A minibinder against ribosomal protein uS9

The binder covered a largely helical surface of uS9, a protein of the bacterial small ribosomal subunit, where nonpolar side chains lay between loops bearing arginine and lysine. Every structure and effect described here was computed, not measured.

Target sequence: MNTISGRRKEATAVVRLTKGTGVVTVNKKSIDEYFGRDVAKMIVRQPLVLTKNAEAYDVDAKVQGGGSFGQAGAIRLAISKALLEENPELRAELKKAGYLTRDSRVKERKKVGLKKARKSPQFSKR

Starting binder sequence: QPESDEEIIRRFVRRVLREMLENGGRLSQEEFRELVRRQFEETRAQISSDDDELEEELELARETLFTIVRFGLEHLEDFLRIFLAQ

Modelled complex:
């Protein structure tokens, strides 16, 4: 029943879990109305699916700031922390999935030369 | 008819999930990880936009697929149902 927060990039989310049937609302809209991209919807639902709680709780999320995927990530973190408060035994599973970290544990473009692979073709003609 | 970037990402995810369904007992976890890596790079090359939001979407799709591979294919149908739900 506690309100739990999560952040990702510039997005912040506040989530409340209650025993229910799996209804997910974001800013007073259904998840399908709020998020237009399938990947964002999947990100929000991941911790519930992974822990087999997708039909055990209703989720009430409020989110602001950032872009859609930052918001989805913030909600995912908040849900994961709320699940952990409800059942501490889930810590290992949620941690292994990477759902308990605010920063994506994969900042693959941080010091890697992947940016060169994404340079404009106009500059790569040589 | 050119695909939009969203359609390209959706095709990436669907293709990988279909391969996991069809080959779940025949490929190792590392072979599925290689499939994800290869399909990610091919998809990234098809995307024309340099939008940060789109790039993050693609990265998160890849992370999601790696999670499915890591936790085993027993969750595959649950993820398919959510991702492909209409």

The 86-residue binder met this surface mainly through its third and fourth helices. Each round made substitutions in the current lead, the best design up to then.

Round 1 changed isoleucine 9 to tryptophan in helix 1, where it had grazed target Val39. The variant was predicted to be a much weaker binder than the starting design. No reliable pose emerged; the bulky ring may have crowded the binder's helices.

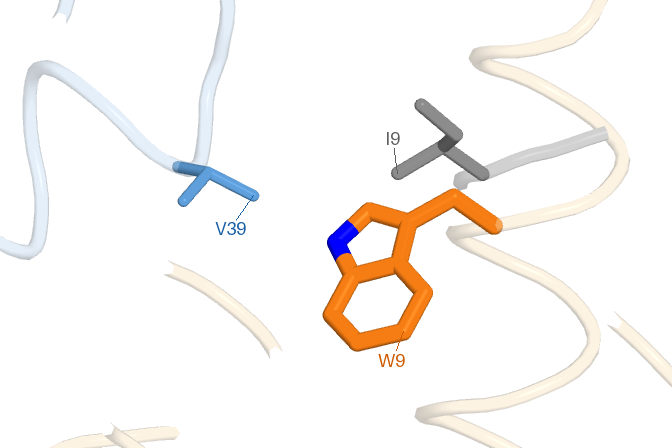
Isoleucine 9 to tryptophan near target Val39, with the old side chain gray, the new one orange and target residues blue. Dashes in these pictures mark polar contacts in a single prediction; the text follows the consensus of the predictions, so the two can differ.

Round 2 changed alanine 61 to valine, threonine 64 to valine, arginine 70 to methionine and phenylalanine 71 to valine, all in helix 3. In order, these had touched target Val39; Met42 and Gln46; the Lys96 backbone; and Leu50, Glu93, Lys96 and Ala97. Predicted binding declined. Much of the packing survived, but hydrogen bonds to target Gln46, Lys96 and Ser68 disappeared, possibly contributing.

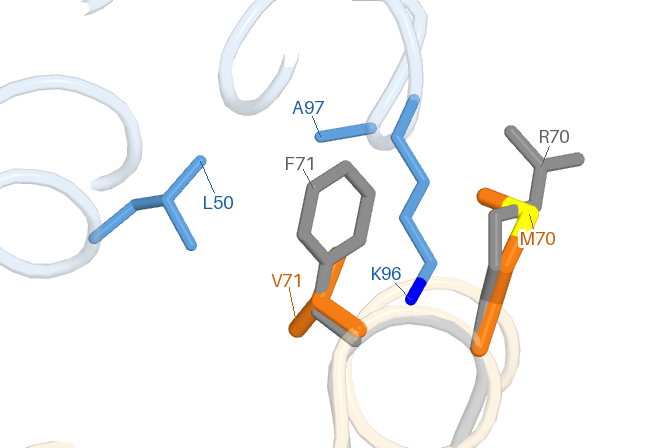
Phenylalanine 71 to valine and arginine 70 to methionine, overlaid near target Leu50, Lys96 and Ala97.

Round 3 changed threonine 64 to methionine; the threonine had packed against target Met42 and Gln46 and hydrogen-bonded to the latter. This form was predicted to outperform the current lead and replaced it. The pose shifted, and methionine touched both residues without the hydrogen bond. Its long, flexible side chain probably suited the nonpolar surface around target Met42.

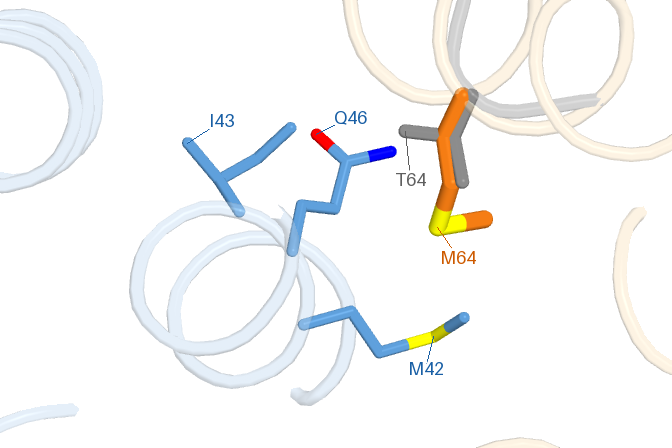
Threonine 64 to methionine beside target Met42, Ile43 and Gln46.

Round 4 changed valine 13 to isoleucine, leucine 60 to threonine, phenylalanine 66 to tyrosine and glutamate 74 to glutamine. Binder Leu60 had rested on target Ile43 and Phe69, and Glu74 had brushed target Lys52; the others lacked steady contacts. The variant was a far weaker predicted binder. In a shifted pose, binder Thr60 reached target Val39 and Ile43 but not Phe69, perhaps covering this hydrophobic patch poorly.

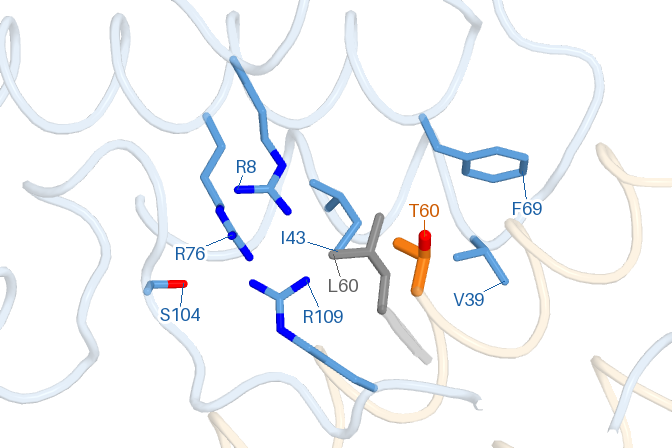
Leucine 60 to threonine near target Val39, Ile43 and Phe69.

Round 5 changed isoleucine 9 to leucine, glutamate 55 to arginine and glutamate 63 to leucine. The first had grazed target Val39, the second had no stable partner, and the third had formed a salt bridge with target Arg76. Predicted binding fell sharply, with no dependable pose. Removing two acids may have hurt against so basic a target.

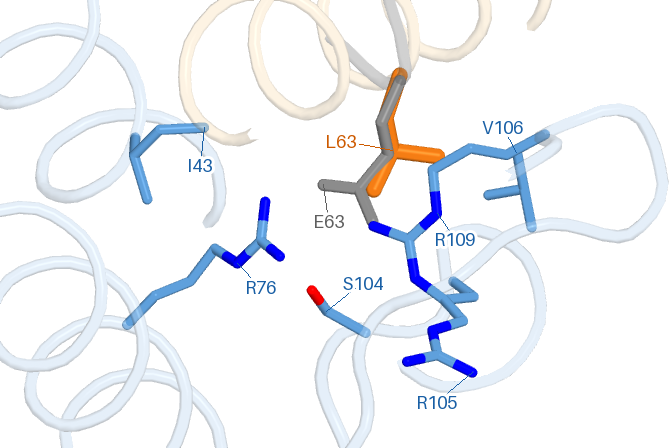
Glutamate 63 to leucine, overlaid near target Ile43, Arg76 and Arg109.

Round 6 changed glutamate 6 to arginine, valine 13 to glutamate, arginine 33 to glutamine and alanine 61 to valine. Binder Glu6 had paired with target Arg37 and Ala61 had touched target Val39; the others made no lasting contact. This form fared far worse than the current lead in prediction. Without a trustworthy pose, no single cause could be identified.

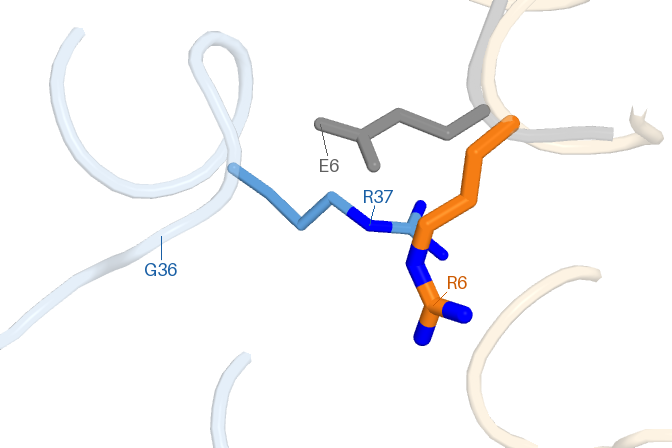
Glutamate 6 to arginine, overlaid near target Gly36 and Arg37.

Round 7 changed arginine 33 to leucine, glutamate 56 to arginine, glutamate 63 to aspartate and glutamate 74 to tyrosine. Binder Arg33 had no steady partner, Glu56 had bridged target Arg8 and Lys9 and touched Phe69, Glu63 had bridged target Arg76, and Glu74 had brushed target Lys52. The variant was predicted to bind far more weakly and found no convincing pose. Arginine at 56 plausibly turned attraction into repulsion.

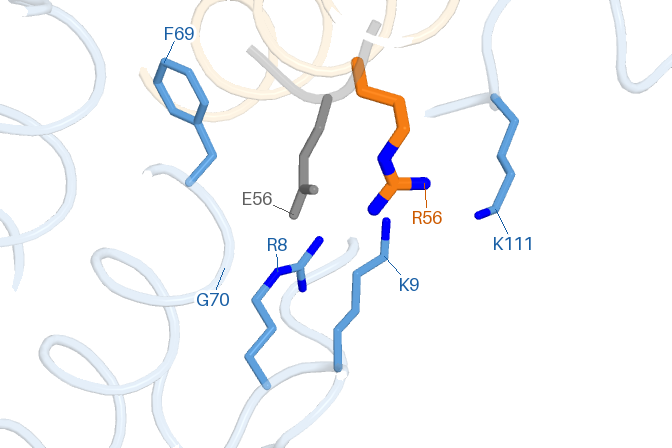
Glutamate 56 to arginine, overlaid near target Arg8, Lys9 and Phe69.

Round 8 changed leucine 54 to aspartate in helix 3, where it had lightly touched target Arg37. Computed binding dropped steeply. The pose moved and the aspartate formed a salt bridge with that arginine, so the contacts did not explain the loss.

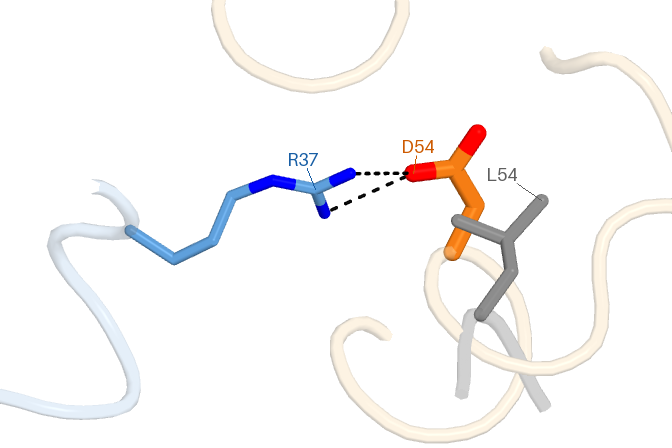
Leucine 54 to aspartate beside target Arg37.

Round 9 changed the binder's arginine 10 to isoleucine, arginine 37 to methionine and glutamate 63 to methionine. The first and third had bridged target Asp38 and Arg76 respectively; the second lacked steady contact. This form was predicted to perform far below the current lead. No reliable pose remained, possibly because both ion pairs were removed.

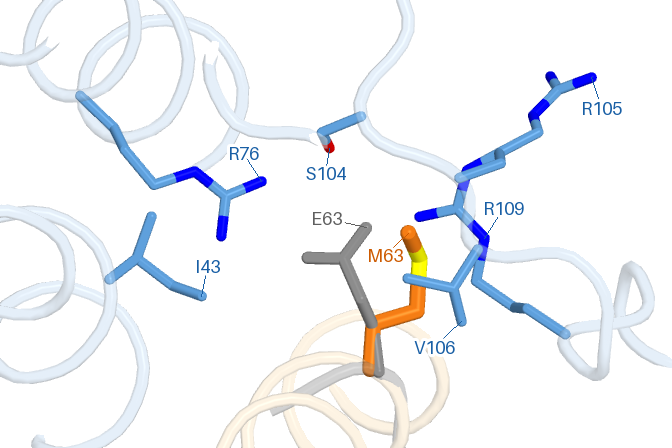
Glutamate 63 to methionine, overlaid near target Ile43, Arg76 and Arg109.

Round 10 changed valine 16 to serine, phenylalanine 71 to valine, histidine 75 to tyrosine and phenylalanine 79 to methionine. Binder Val16 had no stable contact, Phe71 had covered target Leu50, Lys96 and Ala97, His75 had skimmed target Val49, Leu50 and Lys52, and Phe79 had rested on target Met42 and Val49. The variant was the stronger predicted binder and became the lead.

In the shifted pose, binder Val71 kept target Leu50, and Met79 kept both partners. Binder Tyr75 packed against target Val49 and Leu50 and hydrogen-bonded to Tyr99 and the Gln46 backbone. A ring with a polar tip seemed suited to this mixed surface, although its contribution was not isolated.

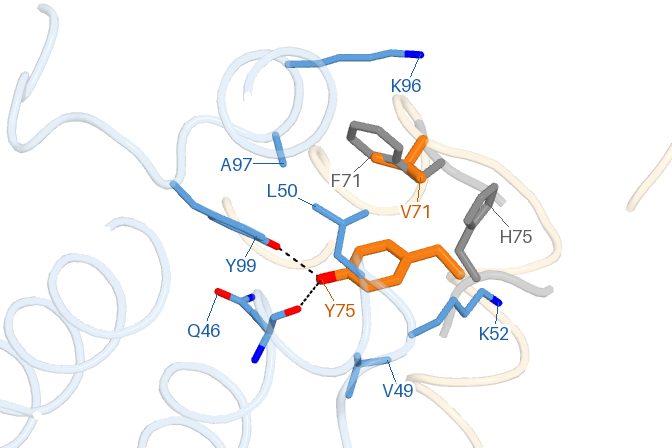
Histidine 75 to tyrosine and phenylalanine 71 to valine near target Gln46, Val49, Leu50 and Tyr99.

Round 11 changed isoleucine 9 to threonine, glutamate 53 to glutamine and isoleucine 82 to glutamate. In order, these had grazed target Arg37 and Val39, contacted Gly67 and the Ser68 backbone, and packed against Met42 and Val49. Predicted binding declined greatly. The pose shifted, binder Gln53 lost contact, and Glu82 bridged target Arg45, perhaps a poor exchange for hydrophobic packing.

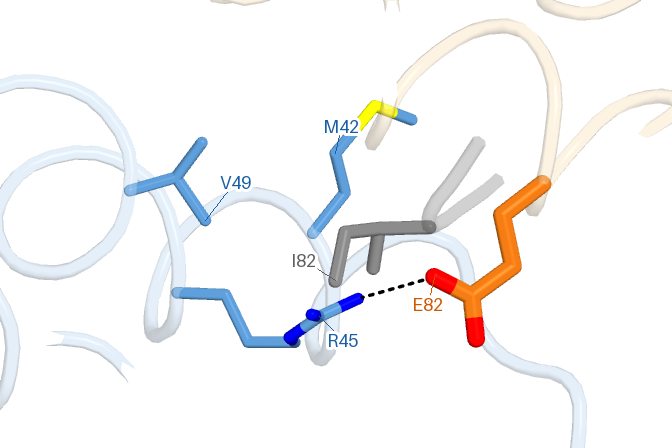
Isoleucine 82 to glutamate near target Met42, Arg45 and Val49.

Round 12 changed glutamate 63 to aspartate, at a position now without a steady partner. This form was predicted to do worse than the current lead. The aspartate touched target Val106, while binder Glu53 lost target Gly67 and Ser68, and Glu56 lost its bridge to target Arg8. The cost may therefore have been indirect.

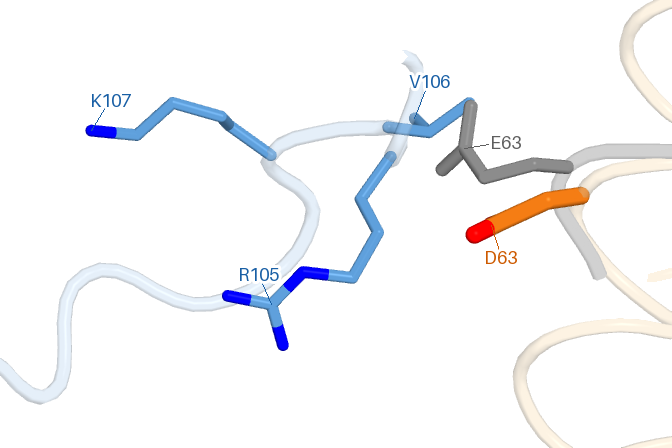
Glutamate 63 to aspartate near target Arg105, Val106 and Lys107.

Round 13 changed aspartate 5 to asparagine, isoleucine 82 to arginine and phenylalanine 83 to arginine. Binder Asp5 had brushed target Arg37; the other two had packed against target Met42, with Ile82 also reaching Val49. The variant was a much weaker predicted binder, lacking a credible pose. Two positive charges probably suited neither this nonpolar patch nor nearby target Arg45.

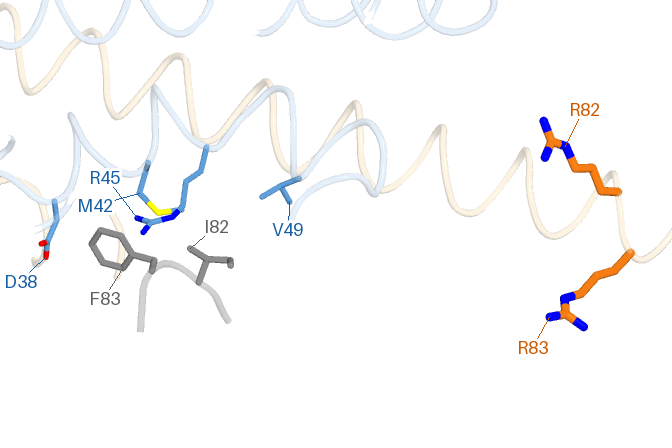
Isoleucine 82 and phenylalanine 83 to arginine, overlaid near target Met42, Arg45 and Val49.

Round 14 changed phenylalanine 66 to leucine, at a helix 3 position without stable target contact. Predicted binding held steady, and the lead was retained. Leucine also made no contact, which probably explained the tolerance.

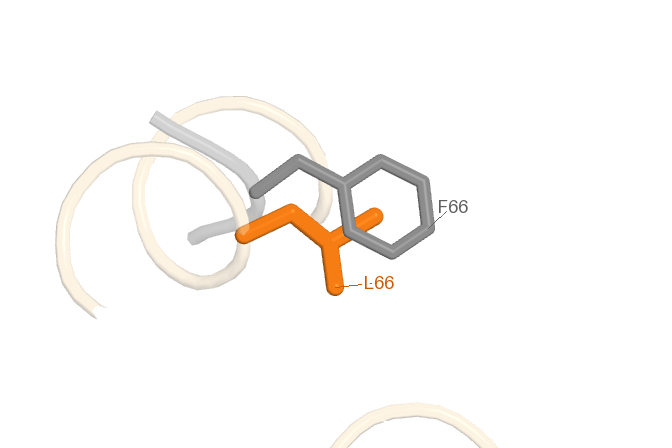
Phenylalanine 66 to leucine, with no target residue close enough to draw.

Round 15 changed valine 13 to leucine, glutamate 63 to tryptophan, tyrosine 75 to isoleucine and phenylalanine 83 to tryptophan. Binder Val13 had grazed target Val39, Glu63 had no partner, Tyr75 had engaged target Gln46, Val49, Leu50 and Tyr99, and Phe83 had touched target Met42. This form fell far short of the current lead in prediction, with no dependable pose. Isoleucine could not supply the tyrosine's hydrogen bonds, one possible cause.

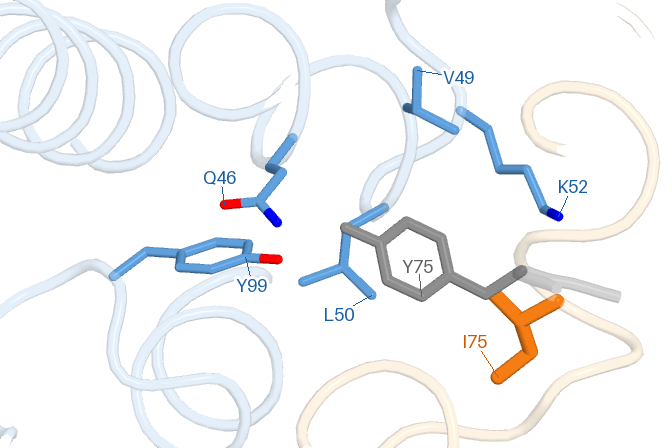
Tyrosine 75 to isoleucine near target Gln46, Val49, Leu50 and Tyr99.

Round 16 changed glutamate 55 to tyrosine, where there had been no lasting contact. The variant was the weaker predicted binder. Tyrosine found no partner, and binder Glu53 lost its hydrogen bond to target Ser68. The removed acid may have provided longer-range attraction.

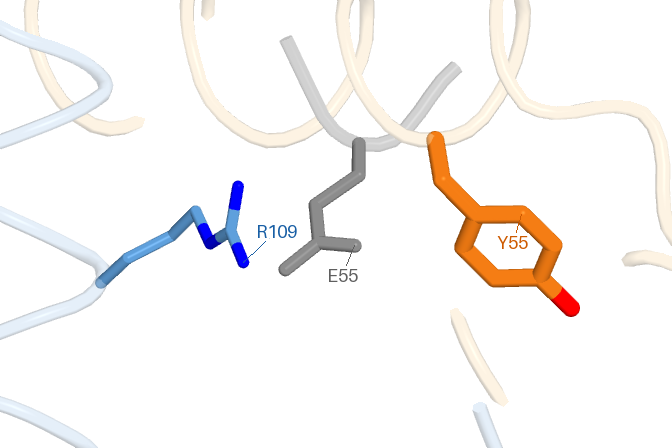
Glutamate 55 to tyrosine near target Arg109.

Round 17 changed glutamate 63 to tryptophan, glutamate 74 to tyrosine and isoleucine 82 to methionine. The first had no steady partner, the second had bridged target Lys52, and the third had packed against target Met42 and Val49. Computed binding declined sharply. Binder Trp63 reached target Ser104 and Met82 added target Arg45, but these gains apparently did not offset losing the salt bridge and the contacts with target Gly67 and Ser68.

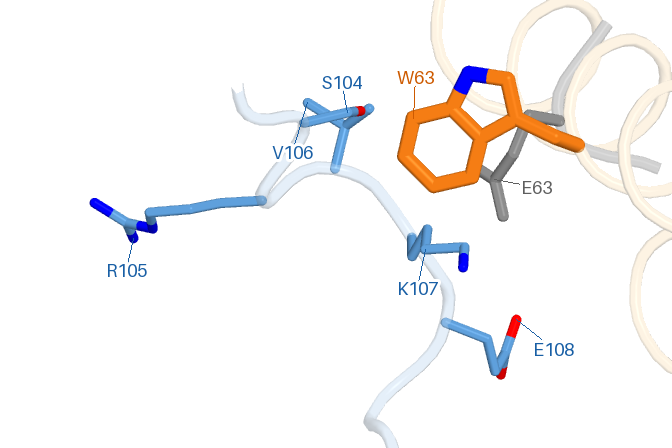
Glutamate 63 to tryptophan near target Ser104, Arg105 and Val106.

Round 18 changed glutamate 6 to arginine, leucine 54 to aspartate and glutamate 77 to arginine. Binder Glu6 had bridged target Arg37 while lying near the like-charged Asp38, Leu54 had grazed target Arg37, and Glu77 had no stable contact. This form was predicted to surpass the current lead and succeeded it.

The pose shifted, and binder Glu53 and Asp54 both bridged target Arg37, although binder Arg6 also lay against that positive charge. Aspartate 54 alone had been strongly unfavorable in an earlier lead, so its effect seemed to depend on context. Replacing binder Glu6 may have relieved crowding among acids.

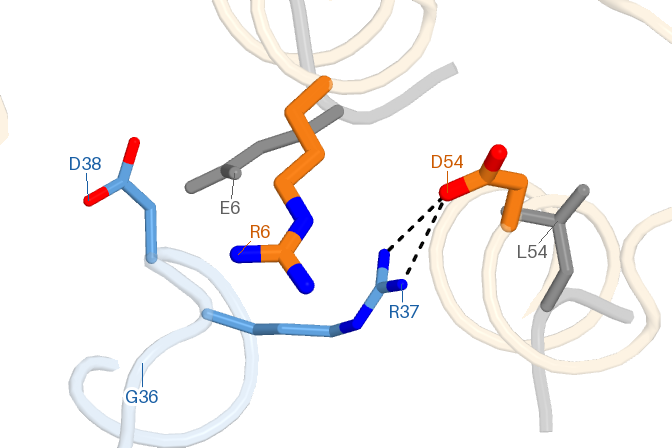
Glutamate 6 to arginine and leucine 54 to aspartate near target Arg37 and Asp38.

Round 19 changed leucine 60 to alanine, arginine 62 to leucine and aspartate 78 to glutamate. Binder Leu60 had covered target Ile43 and Phe69, Arg62 had no steady partner, and Asp78 had skimmed target Val49 and Lys52. The variant was predicted to be the weaker binder. In a shifted pose, binder Leu62 reached target Val106 but Ala60 lost target Ile43, again suggesting that position 60 needed nonpolar bulk.

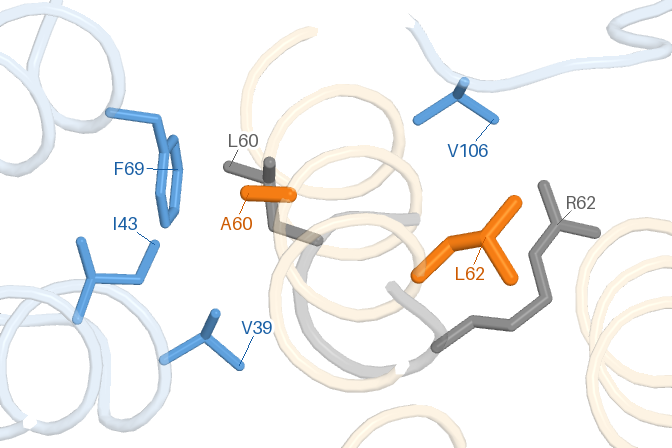
Leucine 60 to alanine and arginine 62 to leucine near target Ile43, Phe69 and Val106.

The best design was the round 18 variant, carrying the substitutions of rounds 3, 10 and 18. It had a confidently modelled interface and far better predicted binding than the start.

Final binder sequence: QPESDREIIRRFVRRSLREMLENGGRLSQEEFRELVRRQFEETRAQISSDDDEDEEELELAREMLFTIVRVGLEYLRDMLRIFLAQ

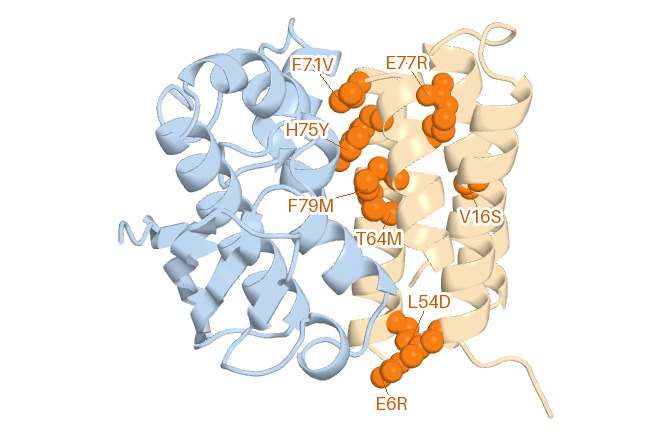
The final complex, with the target pale blue, the binder pale orange and side chains differing from the start as orange spheres.

The predictions favored a nonpolar center on the binder: leucine at 60 against target Ile43 and Phe69, and methionine at 64, the only gain isolated to one substitution, against target Met42. Hydrophobic residues at binder 79, 82 and 83 also covered that methionine, while tyrosine at 75 lay on target Val49 and Leu50 and hydrogen-bonded to Tyr99.

Around this center, the favored design matched charges. Binder acids at 53, 54 and 57 faced target Arg37, binder Glu56 and Glu74 paired with target Lys9 and Lys52, and binder Arg10 paired with target Asp38. The predictions disfavored variants that shrank binder position 60, put charge at 82 or 83, or replaced Ile9, Glu55, Glu56, Glu63 or Glu74, though most of that evidence came from combined substitutions. A new salt bridge did not by itself ensure better predicted binding.